The target is a DUF2493 domain-containing protein.

Target sequence: MKVLIAGSRYYRDYQKILAVVKSLDIDLLIAGGCRGADTLGVRAARQCGIRYVEYPADWQRFGKSAGPIRNAQMLKMEKPDLVLVFHEDLTKSKGTRDMIISASLAGISYRIFT

Starting minibinder sequence: HISQRELREVHRFIRRKSEEMAEEYGEPLDDIILLAAATMSYDELIGRYPDLTVRNIRNILKELEEEVKREQ

Here is the predicted structure of the unmutated complex.
């Protein structure tokens, strides 16, 4: 299955990310290239021998909209089967909330871990 | 239940926001519809139309995507 990982730039629980990644039959892990959940997700993919692709945001070109644009690109280009969200407090991240809304509107399943 | 009139209002709102965003960022309209719905439209629409569901919006997005493709 194709899995997109998203979440907090401050997420630190690698063992939880690794356990979730190991529990799934992942063919491709998709990540946004940020610190935190994105970086730890890529590290987990490397440890498990899972292929991954990164979509860094173009902050220079798009400013504040770079994150949301990159999220839409990931959903459109990769069409993941599942979005995994790792975030310690969802009330504090508009970007993660926007990803969850985008996945919901695209009909893509998502799971949230705190 | 949301009415057909209300569904048409939602459709027009999302289309308008998508056109505004596509022009602002120089992106193709058909690539921007989901982004505009999620970031520019969702919160206002769910607040204004208490009976609006995610399924209603998904159906509207499919309609909009088809419309835009036909206009190309």
């Amino acid at each position: 299955m194709k899995v997109l990982i998203a979440g907090s730039r401050y997420y630190r629980d690698y063992q939880k990310i690794l356990a979730v990644v190991k529990s799934l039959d992942i063919d491709l892990l998709i990540a946004g290239g940020c610190r935190g959940a994105d970086t730890l997700g890529v590290r987990a993919a490397r440890q498990c021998g899972i292929r991954y692709v990164e979509y860094p945001a173009d902050w220079q070109r798009f400013g504040k909209s770079a994150g949301p644009i990159r999220n839409a690109q990931m959903l459109k280009m990769e069409k993941p089967d599942l979005v995994l969200v790792f975030h310690e407090d969802l009330t504090k991240s508009k970007g993660t909330r926007d990803m969850i809304i985008s996945a919901s509107l695209a009909g893509i399943s998502y799971r949230i871990f705190t | 239940h949301i009415s057909q009139r209300e569904l048409r209002e939602v459709h027009r709102f999302i289309r308008r926001k998508s056109e505004e965003m596509a022009e602002e960022y120089g992106e193709p309209l058909d690539d921007i519809i989901l982004l505009a719905a999620a970031t520019m439209s969702y919160d206002e629409l769910i607040g204004r139309y208490p009976d609006l569901t995610v399924r209603n919006i998904r159906n509207i997005l499919k309609e909009l995507e088809e419309e835009v493709k036909r206009e190309q």

Every structure and binding outcome here is a prediction, with no experimental measurement behind it.

The first candidate swaps binder residue R58, on helix 3, for leucine (R58L). The arginine hydrogen-bonds to the backbone of target S104 and rests against target L105 and G107. Predicted binding drops sharply, so the starting design remains the template. No reliable pose emerges. Leucine's side chain cannot make that hydrogen bond, which this particular interface may depend on.

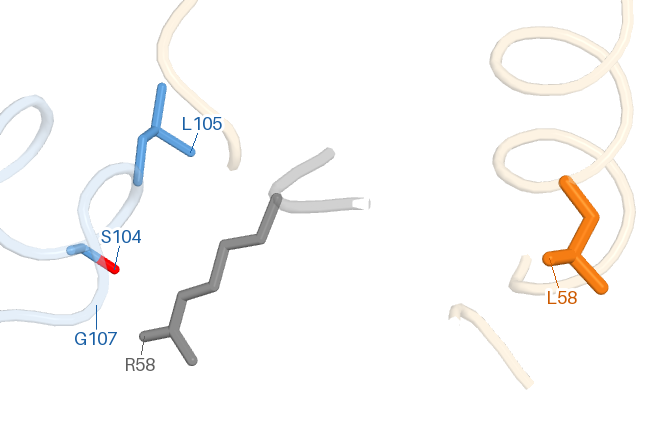
R58L overlaid on the template's pose near target S104, L105 and G107, with the old side chain gray, the new one orange and target residues blue. The close-ups each come from a single predicted structure, whose polar contacts are dashed; the text goes by what most predictions agree on, which may be fewer bonds.

A37E+R58K replaces the same arginine along with a helix 2 alanine that only grazes target L105. The pair is predicted to strongly disfavor binding and is dropped. The binder has no convincing placement. Keeping a positive charge at 58 is not enough here, though either swap could be responsible.

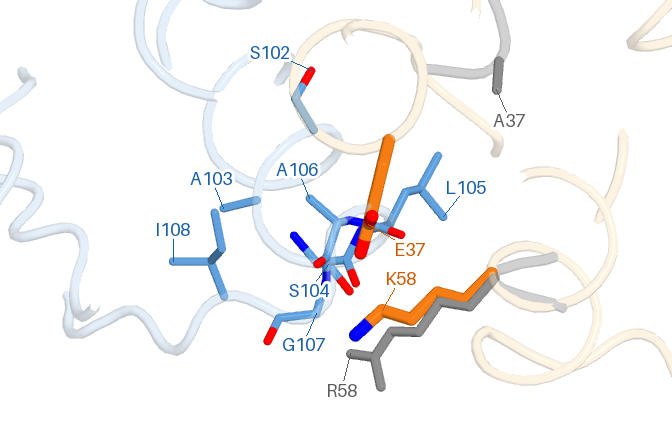
A37E+R58K overlaid on the template's pose beside target residues S102 through I108.

L34Q+Y42W changes helix 2, where L34 lies against target L105 and A106, and Y42 against target I101 and L105. Relative to the template, this makes a much poorer predicted binder, with no dependable pose. A polar amide and a bulkier ring might each fit this nonpolar patch badly, but their effects cannot be separated.

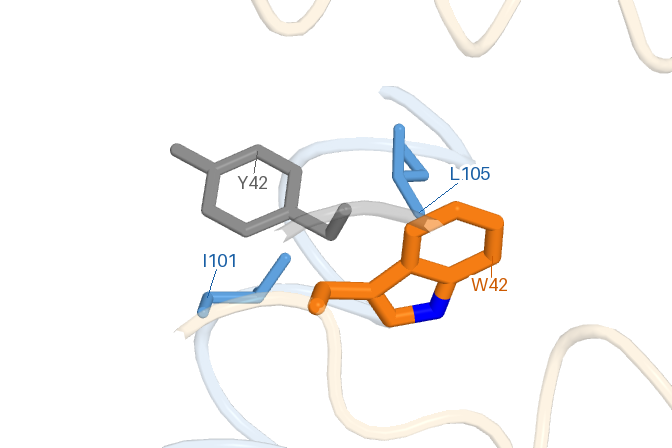
Y42W with target I101 and L105.

D31E lengthens a helix 2 aspartate that leans on target K76 and forms a salt bridge with it. The computed result is a large loss in affinity, and the template stays. The charge is unchanged and there is no trustworthy pose to inspect, so the contacts do not explain why an extra methylene costs so much.

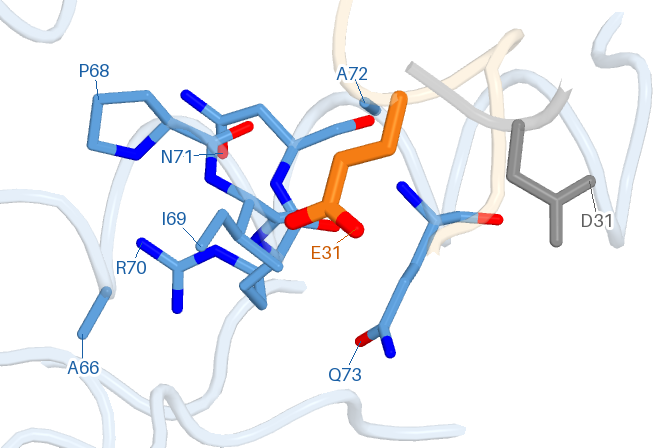
D31E overlaid on the template's pose, with target residues including P68, I69, A72 and Q73.

Next comes Y25R+L35A+D43E. On helix 1, Y25 hydrogen-bonds to target S65 and touches target I69. On helix 2, L35 sits on target P68 and I69, while D43 pairs with target R97. Together the swaps yield a far tighter predicted binder, which becomes the template.

The binder shifts on the target. R25 now hydrogen-bonds to the backbone of target R61 and lies against target F62, A35 just brushes target A72 and K76, and E43 keeps the salt bridge. Binder M21 gains target I69 and binder I32 gains target Q73 and K76, while binder L34 leaves target L105 and binder A38 leaves target I101 and S102. The benefit plausibly comes from this new seating, and no single swap can claim it.

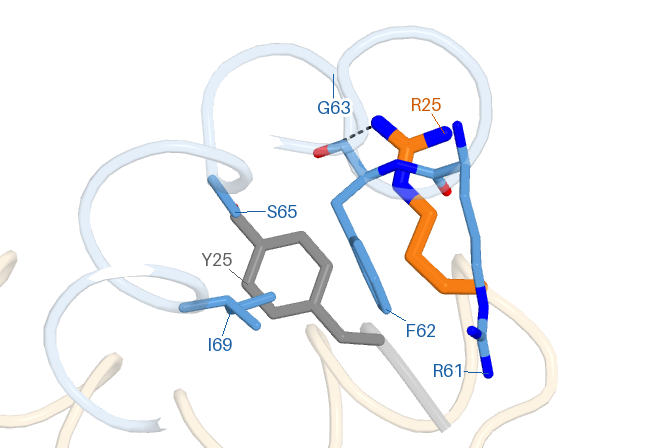
Y25R with target R61, F62, S65 and I69.

E27S+Y42E+R58K spans the interface. Loop residue E27 pairs with target R61 and touches target F62, Y42 covers target I101 and L105, and R58 still meets target S104 and L105. Predicted binding falls steeply, and none of the swaps is kept. No pose is well defined. Losing a salt bridge and putting a carboxylate on a hydrophobic patch are both reasonable suspects.

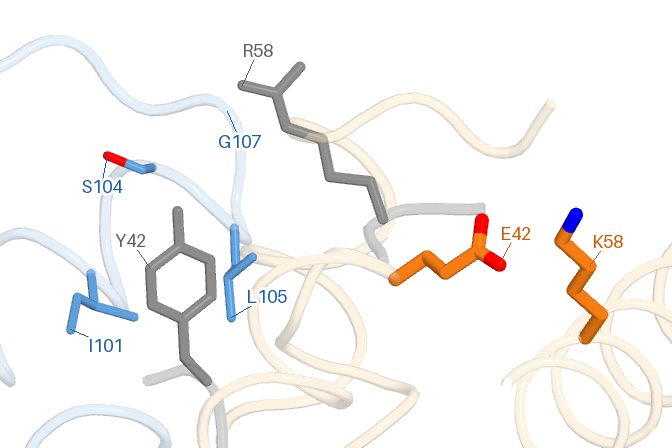
Y42E and R58K overlaid on the template's pose near target I101, S104, L105 and G107.

R25M replaces the arginine that contacts target F62 and the backbone of target R61. The swap favors binding in the model and is carried forward. Methionine touches both F62 and I69 on the target, and binder I32 also reaches target I69. A flexible, uncharged side chain probably suits these hydrophobic residues better than arginine, whose charge also sits near that of target R61.

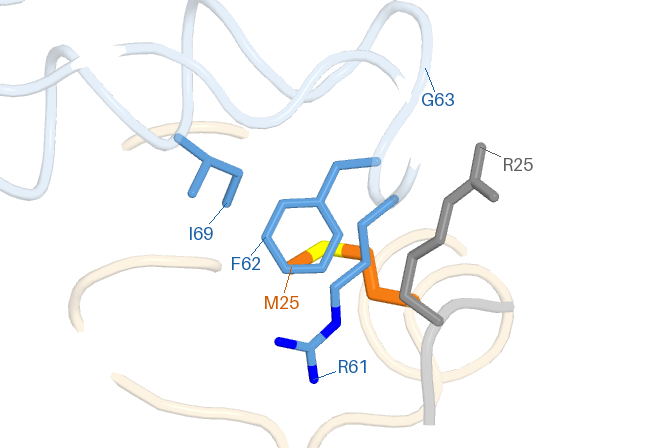
R25M with target R61, F62 and I69.

M25K+E27T+I33E alters that methionine, the glutamate paired with target R61, and a helix 2 isoleucine at the edge of target I69. The candidate is a poorer predicted binder than the template and is set aside. K25 retains target F62 but loses target I69, as does binder I32, which picks up target A72. T27 makes no lasting contact, and E33 remains peripheral. Thinner hydrophobic cover and the missing salt bridge could both contribute.

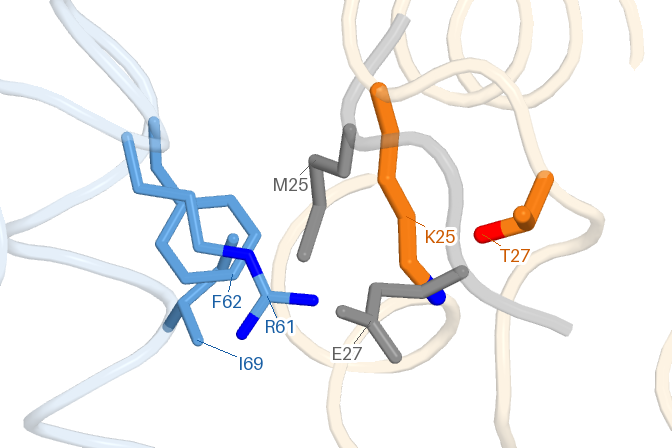
M25K and E27T with target R61, F62 and I69.

In M21F+A36R+T39E, the outgoing M21 on helix 1 touches target I69. On helix 2, A36 sits against target P68 and I69, and T39 contacts target D98 and I101 while hydrogen-bonding to target S102. The prediction is a large loss in affinity, leaving the template unchanged. The binder finds no reliable pose. All the new side chains are larger, so crowding is plausible, and E39 would bring its negative charge close to target D98.

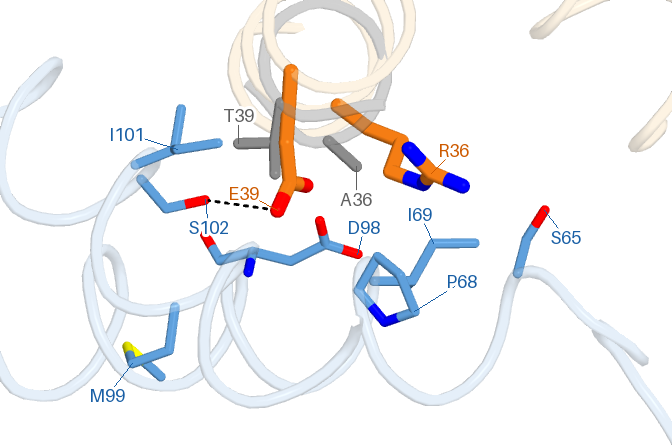
A36R and T39E with target residues including P68, I69, D98 and S102.

M21Q+E27Y+M40D replaces the methionine on target I69, the glutamate paired with target R61, and a helix 2 methionine lying over target S65 and P68. It yields a much looser predicted binder and is discarded. Without a credible pose, one can only suggest that it trades nonpolar packing for polar groups while giving up a salt bridge.

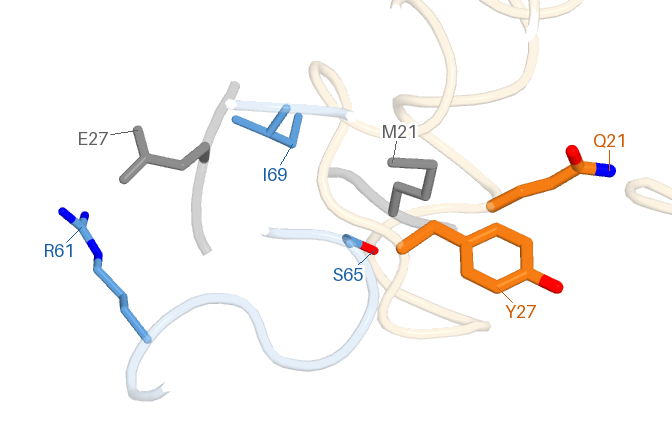
M21Q and E27Y overlaid on the template's pose near target R61, S65 and I69.

A35L+M40K changes an alanine that hardly reaches target A72 and the methionine over target S65 and P68. Predicted binding rises, and this becomes the template. L35 nestles among target A72, L75, K76, L105 and A106, while K40 keeps only target P68. Binder I32 adds target A72 and M77, and binder M21 adds target S65, although binder E43 and V54 lose their packing on target I101 and L105, respectively.

Leucine is the starting residue at 35, but in the shifted pose it occupies a different, largely hydrophobic pocket. Filling that pocket is the likelier source of the gain, though this pair alone cannot establish it.

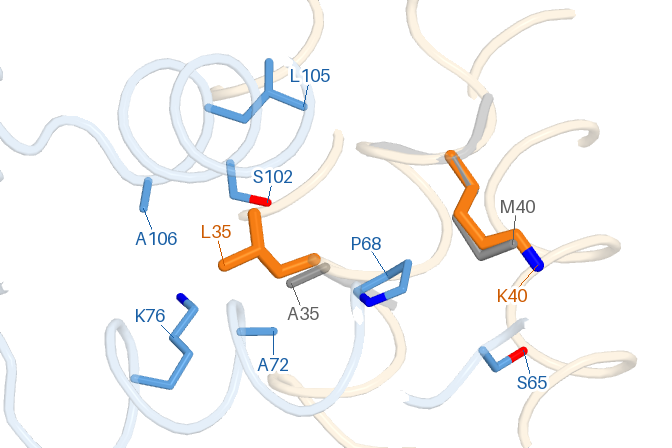
A35L+M40K with target residues including P68, A72, K76, L105 and A106.

L35D+T39Q+V54T changes that pocket leucine, the threonine bonded to target S102, and a helix 3 valine that skims target S104 and L105. The combination is predicted to heavily disfavor binding and is not adopted. Yet new contacts do form. Binder D35 and D31 both pair with target K76, Q39 hydrogen-bonds to target N71 and the backbone of target P68, and T54 touches target L105. These apparently fail to repay the loss of leucine's packing and the cost of stripping water from a carboxylate. Binder M21 and I32 also lose target I69 and M77, respectively.

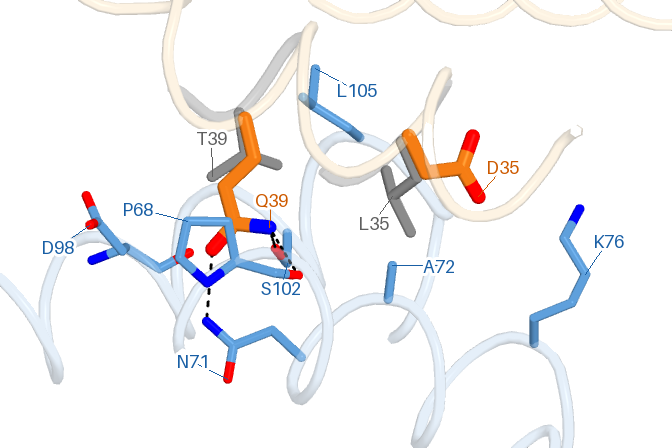
L35D and T39Q with target residues including P68, N71, K76 and S102.

M25Y+E27L exchanges the methionine on target F62 and I69 and the glutamate paired with target R61. The result is a roughly equivalent predicted binder, so the template stands. Y25 covers target F62, S65 and I69, with hydrogen bonds to target R61, F62 and S65, and L27 rests on target F62. The salt bridge from 27 is gone, however, as is the one from binder E43 to target R97. The gains and losses may simply cancel.

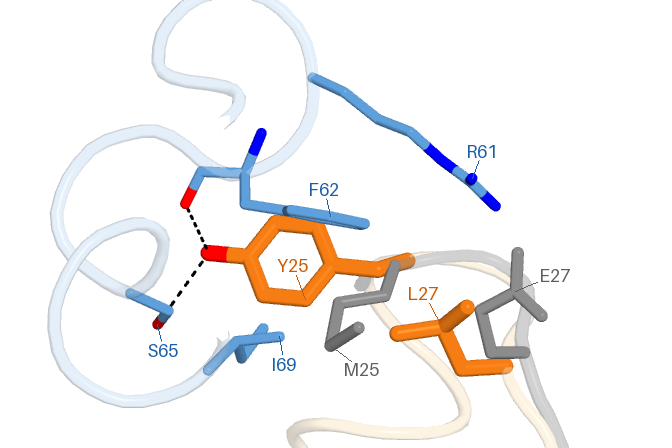
M25Y+E27L with target R61, F62, S65 and I69.

M21S+A36I shrinks a residue touching target S65 and I69 and enlarges one touching target P68 and I69. Computed affinity shows little change, and the swaps are not retained. S21 has no persistent contact, I36 meets target I69 and A72, and binder K40 loses target P68. Either isoleucine compensates for the missing methionine, or neither swap matters much.

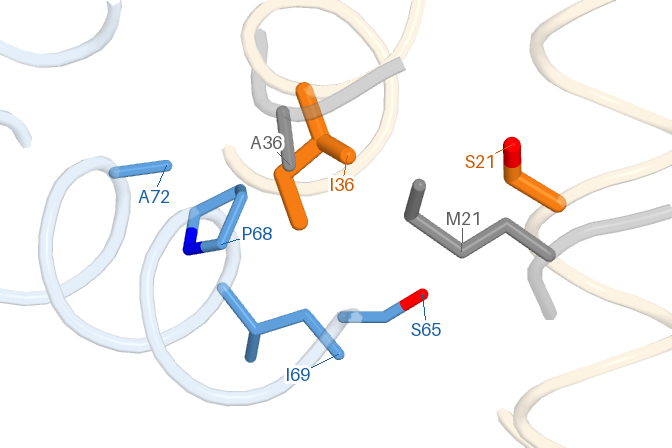
M21S+A36I with target S65, P68, I69 and A72.

R58L is now applied to the current template, where the arginine bonds to the backbone of target S104 and touches target L105 and G107. It yields a binder predicted to be about equal to the template, and R58 stays. L58 contacts only target L105. The same swap is very costly in the starting design, which suggests that the reseated interface has enough support elsewhere to spare the hydrogen bond.

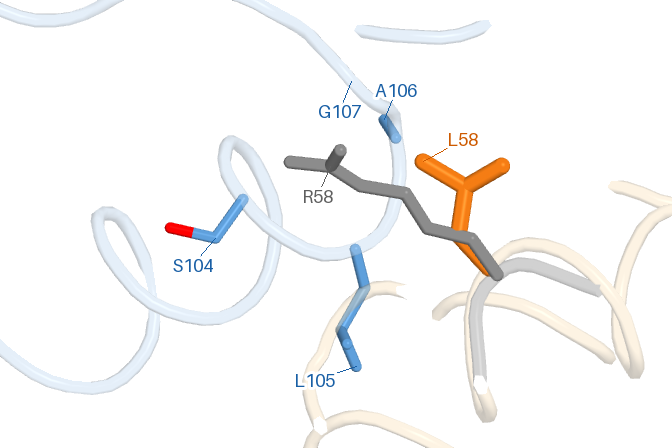
R58L with target S104, L105, A106 and G107.

H11K+K40M changes a helix 1 histidine with no lasting target contact and the lysine on target P68. Predicted binding stays level, and the template is kept. K11 is likewise out of contact, and M40 again covers target S65 and P68. Since restoring methionine makes little difference, the earlier gain from A35L+M40K probably comes mainly from the leucine.

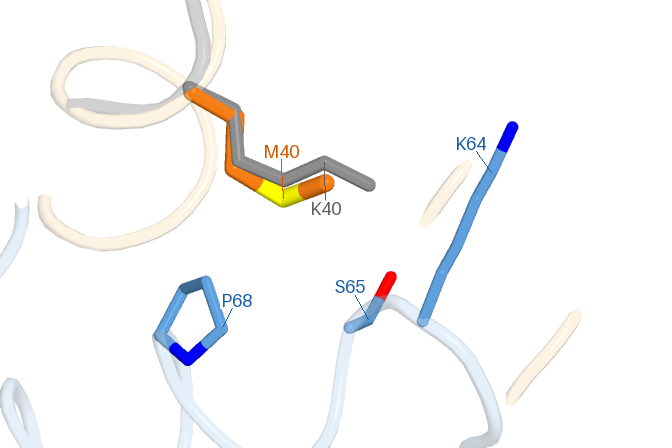
K40M with target K64, S65 and P68.

The best design overall is the template produced by A35L+M40K. It differs from the start by Y25M+M40K+D43E and is predicted to bind far better, with a confidently modelled interface.

Final sequence: HISQRELREVHRFIRRKSEEMAEEMGEPLDDIILLAAATKSYEELIGRYPDLTVRNIRNILKELEEEVKREQ

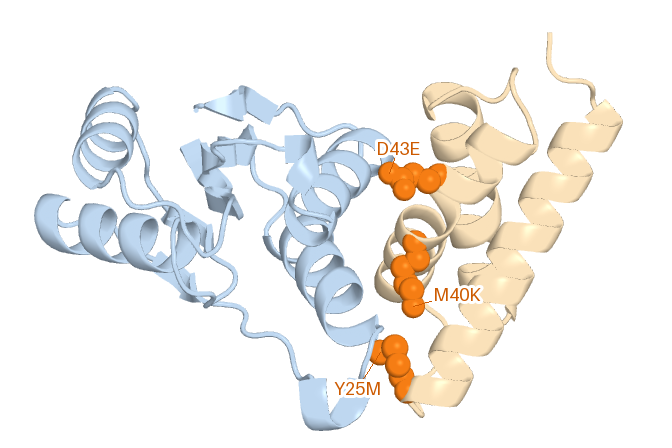
The whole final complex, with the target pale blue, the binder pale orange and the side chains that differ from the start as orange spheres.

Against this target, the predictions favor a largely hydrophobic core on binder helix 2. Leucine at 35 fills the pocket formed by target A72, L75, K76, L105 and A106, with binder I32 packed alongside. Binder Y42 and I57 cover target L105, and the compact T39 hydrogen-bonds to target S102. At binder position 25 they favor an uncharged side chain that reaches both target F62 and I69: methionine, or tyrosine when accompanied by L27. Around the edge, binder E27, E43 and E65 supply acidic partners for target R61, R97 and K76, respectively.

Once that arrangement is in place, binder position 40 accepts lysine or methionine, 58 accepts arginine or leucine, and 36 accepts alanine or, alongside S21, isoleucine. The predictions argue against positive charge at 25 and, on the starting design, glutamate at 31. They also discourage arginine at 36 and acidic side chains at 35, 39, 40 or 42, though these appear only in combined swaps and their individual costs remain uncertain.